The target was phage tail assembly chaperone protein, E, or 41 or 14.

Target sequence: MSVYRVTPAHDPSVQVEFEVPIKGRQNPIFFSVPKLQYLPTDKADEFEEWLKENKDGDAKSDRKMTLKLIEMLVPKHLDALSKLTSGELDDISNHWFEMSKVTVPES

Starting nanobody (VHH), numbered sequentially along the chain: QWQLVESGGGLVQAGGSLRLSCTASGFAVGDNTIGWYRQTAGNEREWVAFIYPFDYIIYADSVKGRFTISRDNAKNTVYLQMNSLKPEDTAVYYCAARIRNTDLESWGQGTPVTVSS

Predicted complex (target, then binder):
């Protein structure tokens, strides 16, 4: 008989860490965000409502989505991160989404 | 290049159920946002449900609790399970994908659904 321990959201194994160099700054921005399945419930609800208003095939939706998540989770960095190029924002979102995928154990 | 093919539409009585399928070619459904829209004659398409690569799902208020979107990555297919169907659900249903990291979207040709009273 065993008890399954729930992984807490602050556990490093469910955090995704970024280092983002900023043009014109000596030091990069460092921040950590949870994998998307580990957002606090109030944040997940806020994001879901935002998605309802932003689900159209708008070409900029993925970048808007990334900036919304940054605004909700790391607002102190929003000003600097909002000025990144589309390629840099895509790089952040692609990594975050990939790390957030559920991994099925092979064995 | 990128294609979506819907299937599963048809005629069903009110209160009934129907499952729509949307099979993708040229891209993985697990890597892209896939959604269902519907359109009645003389109206703009309205969104119904979306599934995101990070497993978030949204539903329009009019279908929440009755419709379920799901994904089978092995079959590269997204499903829309429609339960407790009403005559106002009668529409042509389209699946659509927003192709990640592009300005492009792909649409299927539509599958008609008729719900009789």

Every structure and binding outcome here was predicted by computation, and none was measured.

Given Y to N at position 52, Y to R at 56 and N to D at 101, the binder was predicted to bind far worse than the starting design, which remained the template. Its Y52 and Y56, in CDR2, had covered target A44, F47, L51 and M65, while N101, in CDR3, had hydrogen-bonded to target N94. The variant could not be placed reliably, perhaps because polar side chains suited that hydrophobic patch poorly.

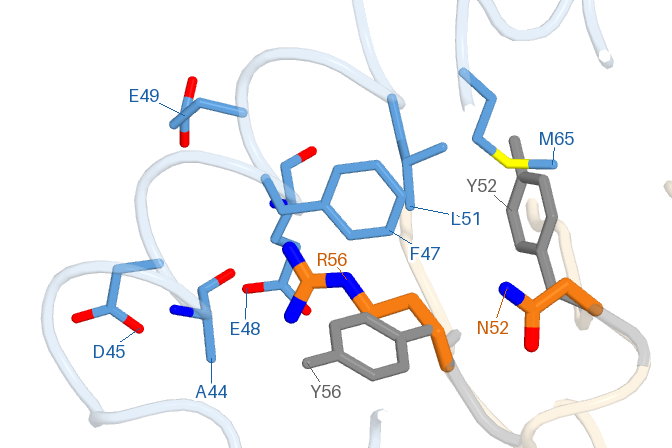
Y to R at 56 and Y to N at 52, overlaid on the template's pose, with old side chains gray, new ones orange and target residues, including F47, L51 and M65, blue. These views use one predicted model apiece and draw its polar contacts as dashes; the discussion ignores those that don't recur across predictions.

Modeling suggested that F to N at position 54, Y to F at 56 and T to L at 102 greatly loosened binding relative to the template. Binder F54 had nestled against target L36, F47, M65 and F97, whereas T102 had no lasting contact. No dependable complex emerged, and loss of the ring at 54 seemed the likeliest cause.

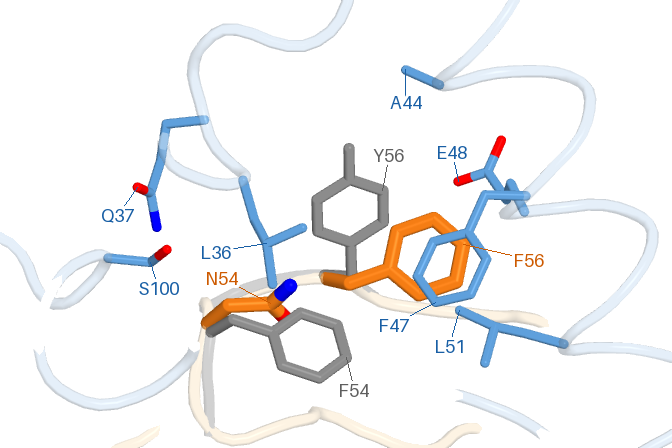
F to N at 54 and Y to F at 56 on the template's pose, near target L36, F47 and L51.

By the model's reckoning, the variant with Y to V at position 52, F to N at 54 and R to H at 100 was a much weaker binder than the template. Its placement was uncertain. It lacked two rings that had shared target M65, as well as the arginine that had hydrogen-bonded to target N94, and any of these losses could have mattered.

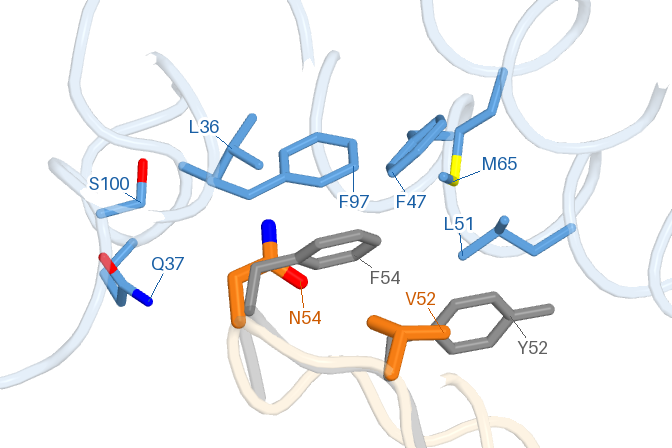
F to N at 54 and Y to V at 52 on the template's pose, near target L36, M65 and F97.

With F to L at position 54, I to V at 57 and I to P at 58 swapped in, predicted binding ended up far weaker than the template's. Binder I57 had only grazed target E48, but I58 had rested on target L51, K52 and K55. The complex was unresolved. Leucine may have been a poor stand-in for the flat ring, or proline may have distorted the strand.

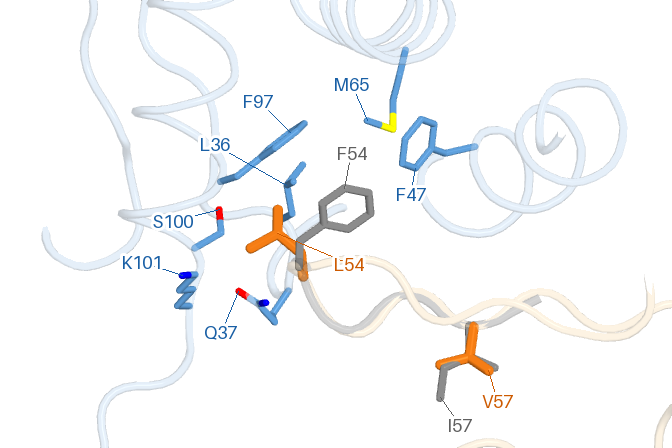
F to L at 54 and I to V at 57 on the template's pose, with target L36, F47 and F97.

After R to Q at position 100, N to S at 101 and E to D at 105, the binder was expected to hold the target far more loosely than the template did. Binder R100 and N101 had both hydrogen-bonded to target N94, while E105 had no stable partner. The shorter side chains may have fallen out of reach, though there was no reliable structure to check.

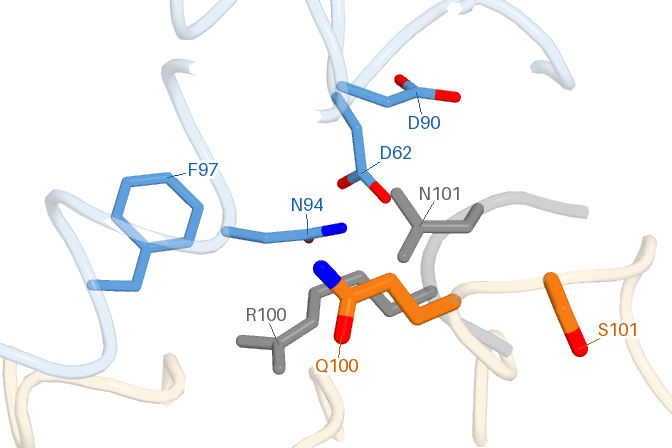
R to Q at 100 and N to S at 101 on the template's pose, near target D62, D90 and N94.

Given G to R at position 30 and R to N at 100, the binder was again predicted to bind far worse than the template. Binder G30, in CDR1, had brushed target K101, so an arginine there might have been repelled. Losing the long hydrogen-bond donor at 100 was also a plausible cause, and the variant had no clear placement.

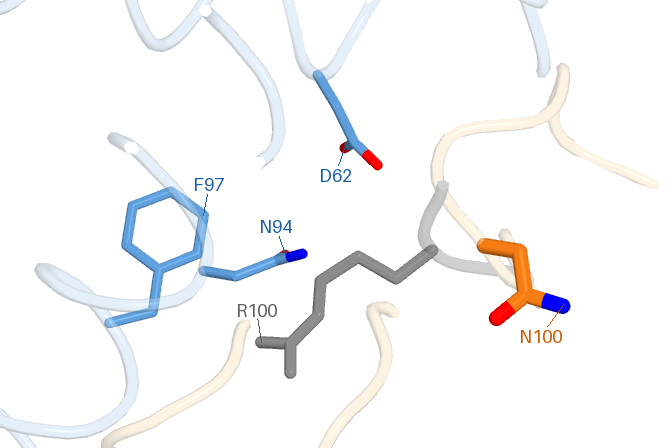
R to N at 100 on the template's pose, near target D62, N94 and F97.

Modeling suggested that P to I at position 53, D to G at 55 and N to G at 101 loosened binding versus the template, though less drastically. Binder P53 and D55 had made only glancing contacts, while N101 had met target D90 and N94. The variant's position was uncertain, and trading away a proline while adding two glycines may have left the loops too flexible.

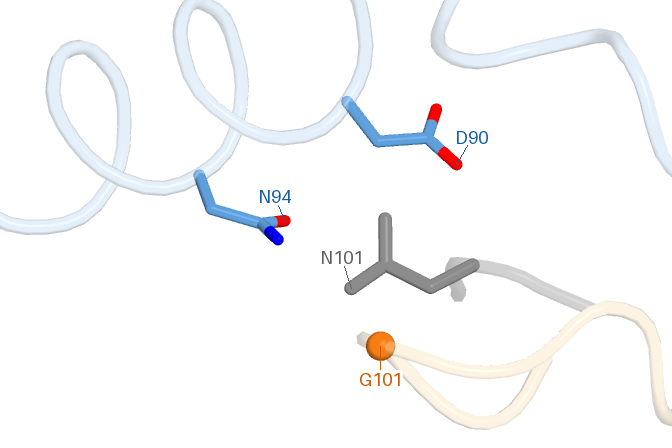
N to G at 101, with target D90 and N94.

By the model's reckoning, the variant with D to N at position 55, Y to F at 56 and R to K at 98 was a far stronger binder than the template. Binder Y56 had lain against target A44, F47 and L51, and F56 now met L39, A44, F47 and E48. Binder residue 55 went from grazing target Q37 and V102 to grazing E48, and K98 preserved the salt bridge to target D62. Elsewhere, binder D31 and P53 gained contact with target F97, while F54 gained target S100 but lost F47 and a backbone hydrogen bond to Q37. Shedding a hydroxyl on a hydrophobic patch, or a negative charge near a glutamate, may have helped. All three substitutions entered the template.

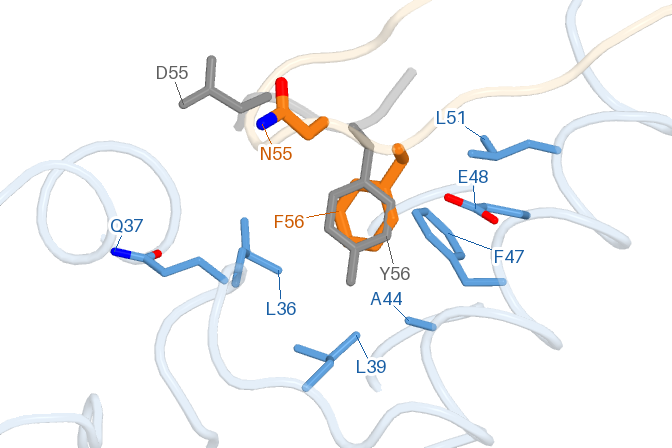
Y to F at 56 and D to N at 55, with target L39, A44, F47 and E48.

With G to E at position 30 and T to I at 33 swapped in, the nanobody ended up a stronger predicted binder than the template. Binder position 30 had no persistent contact before or after, and I33 added only a light touch on target M65. These contacts did not explain the gain. Both substitutions were carried forward.

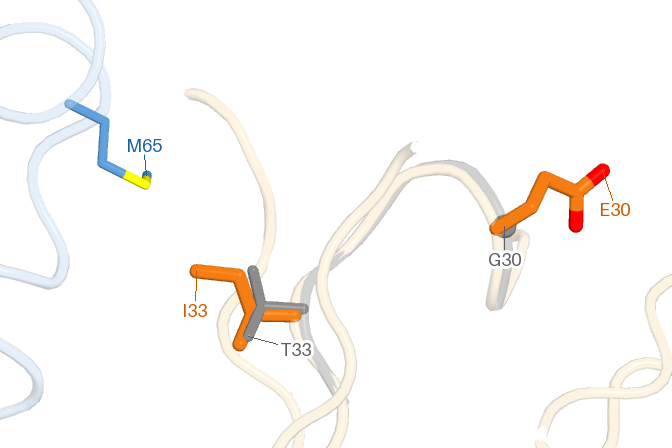
T to I at 33 and G to E at 30, with target M65.

After K to D at position 98, R to S at 100 and N to S at 101, the modeled binder held on far more loosely than the new template. In that template, binder K98 and R100 both formed salt bridges with target D62, R100 hydrogen-bonded to target S93 and N94, and N101 to target D62 and N94. In the variant, D98 and S101 had no stable partners, and S100 merely leaned on target K60. Removing both positive charges and adding an acid near target D62 probably undid CDR3's grip.

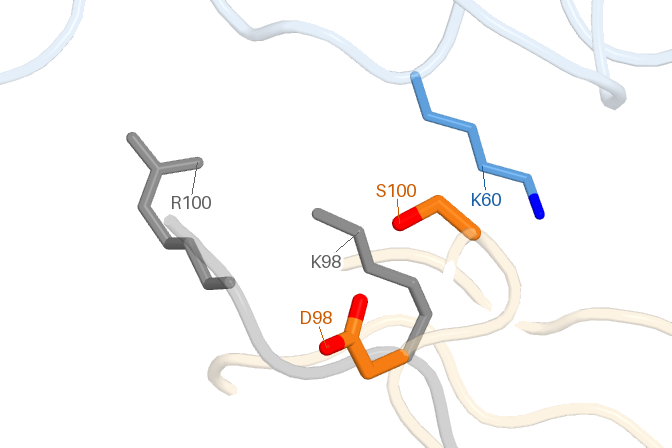
R to S at 100 and K to D at 98, with target K60 and the template overlaid on the variant's pose.

Given F to N at position 54 and Y to F at 59, the binder was expected to bind far worse than the template. Binder F54 had been pressed against target L36, F97, S100 and K101, while Y59 had scarcely reached target K52. As with both earlier N54 variants, no convincing complex formed, which again pointed to the missing ring.

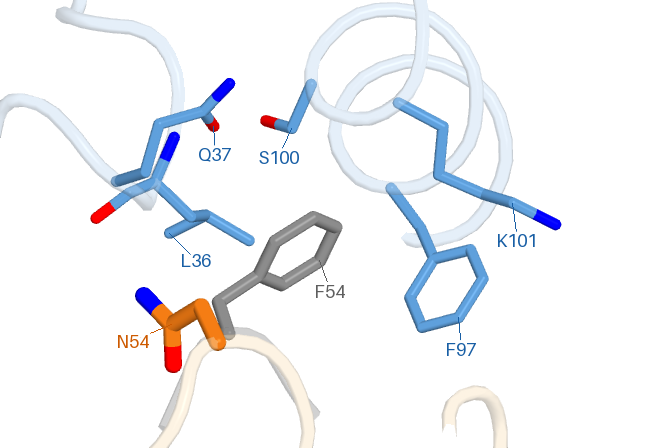
F to N at 54 on the template's pose, near target L36, F97, S100 and K101.

The modeled complex suggested that F to M at position 50, F to Y at 54 and Y to F at 59 tightened binding versus the template. Binder Y54 kept the ring's contacts and added hydrogen bonds to the backbone of target F97 and K101, presumably through its hydroxyl. Binder M50 lay on target K55 as F50 had, and the backbone of F59 hydrogen-bonded to target K52, although K98 lost its salt bridge to target D62. Since F59 was tolerated here, N54 looked responsible for the preceding loss. All three substitutions joined the template.

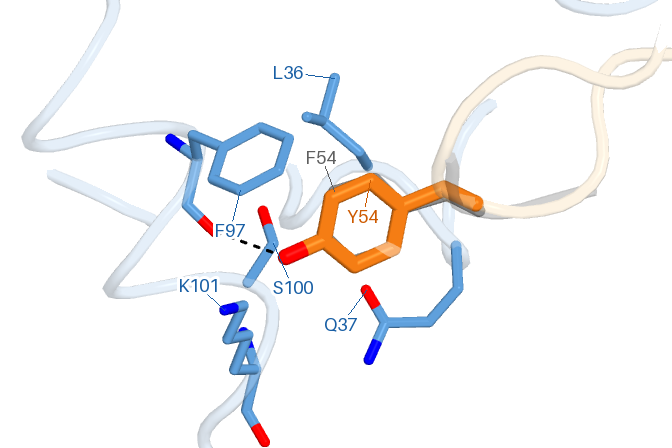
F to Y at 54, with target L36, F97, S100 and K101.

By the model's reckoning, the variant with Y to W at position 52, I to Y at 58 and R to Y at 100 was much weaker than the template. It found no settled position. Larger rings may have crowded target L51, where binder Y52 and I58 had both fitted, and tyrosine could not replace R100's salt bridge to target D62.

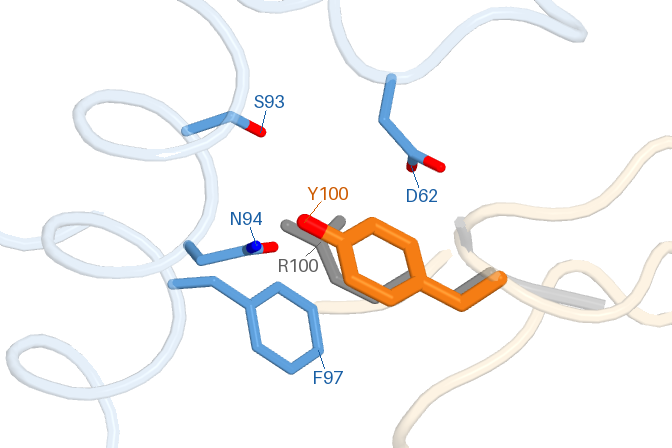
R to Y at 100 on the template's pose, near target D62, S93, N94 and F97.

With F to Y at position 56 and I to V at 58 swapped in, computed binding ended up far weaker than the template's. Binder F56 had sat among target L39, A44, F47, E48 and L51, with I58 alongside on target E48, L51 and K52. No trustworthy complex resulted. The restored hydroxyl may have been costly to bury, or valine may have left a gap.

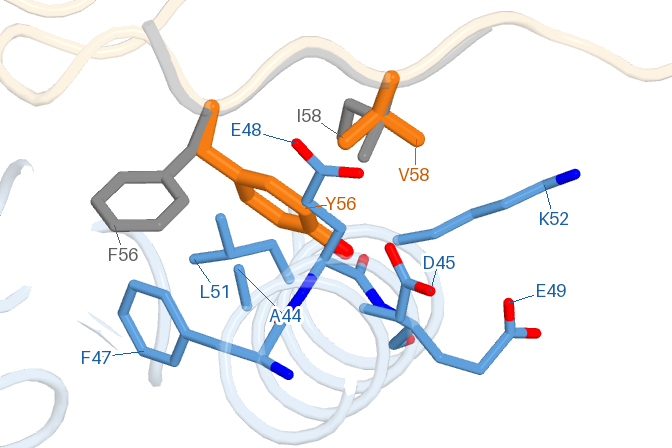
F to Y at 56 and I to V at 58 on the template's pose, near target F47, E48, L51 and K52.

After R to Y at position 100 and N to S at 101, the binder was predicted to hold on far more loosely than the template. Binder Y100 touched target D62 without the arginine's salt bridge or hydrogen bonds, and S101 made no lasting contact. Binder I58 gained target K55, but D31 and P53 lost target F97, and F59 lost its hydrogen bond to target K52. This suggested that CDR3 helped seat the other loops.

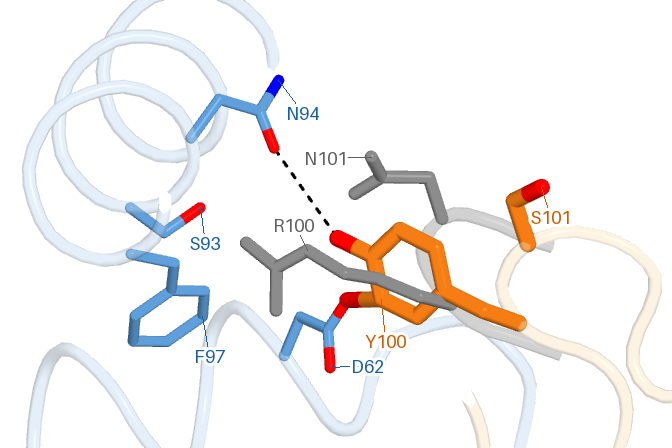
R to Y at 100 and N to S at 101, with target D62, S93, N94 and F97.

Given P to L at position 53, Y to R at 54 and N to D at 101, the binder was expected to bind far worse than the template. It docked differently. Binder P53 and Y54 had rested on target F97, but L53 now met target A44 and E48, and R54 sat near the like charge of target K52. Binder residue 101 left target D62 and N94 for a backbone hydrogen bond with Q37. The original fit had apparently lost too many anchors.

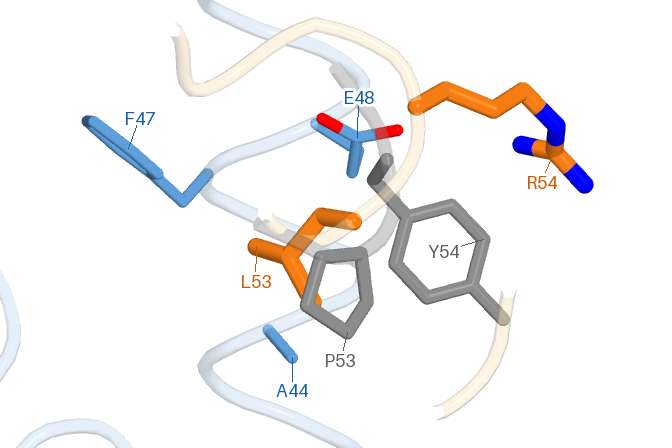
Y to R at 54 and P to L at 53, with target A44, F47 and E48 and the template overlaid on the variant's pose.

The best design, predicted to bind far better than the start, carried the new residues E30, I33, M50, Y54, N55, F56, F59 and K98.

Its sequence: QWQLVESGGGLVQAGGSLRLSCTASGFAVEDNIIGWYRQTAGNEREWVAMIYPYNFIIFADSVKGRFTISRDNAKNTVYLQMNSLKPEDTAVYYCAAKIRNTDLESWGQGTPVTVSS

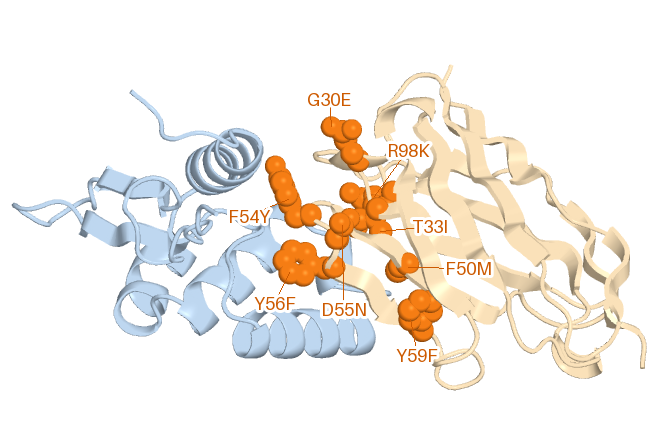
The whole final complex, with the target pale blue, the binder pale orange and side chains that differ from the start as orange spheres.

No substitution was tested alone, so the preferences at each position were inferred. The predictions favored an aromatic CDR2 spread over the target's hydrophobic surface: binder Y52 on target L51 and M65, F56 on target L39, A44 and F47, and a ring at 54 against target L36 and F97, where tyrosine could also hydrogen-bond to the backbone. Binder P53 and I58 completed this packing.

Around that core, they favored complementary polar residues, chiefly binder R100 and N101 facing target D62 and N94, with a basic residue at 98. In the best design, binder D31, D61 and E105 also paired with target K101, K52 and K60, respectively. The predictions disfavored variants that removed the CDR2 rings, enlarged residue 52, or replaced the binder's P53, I58, R100 or N101.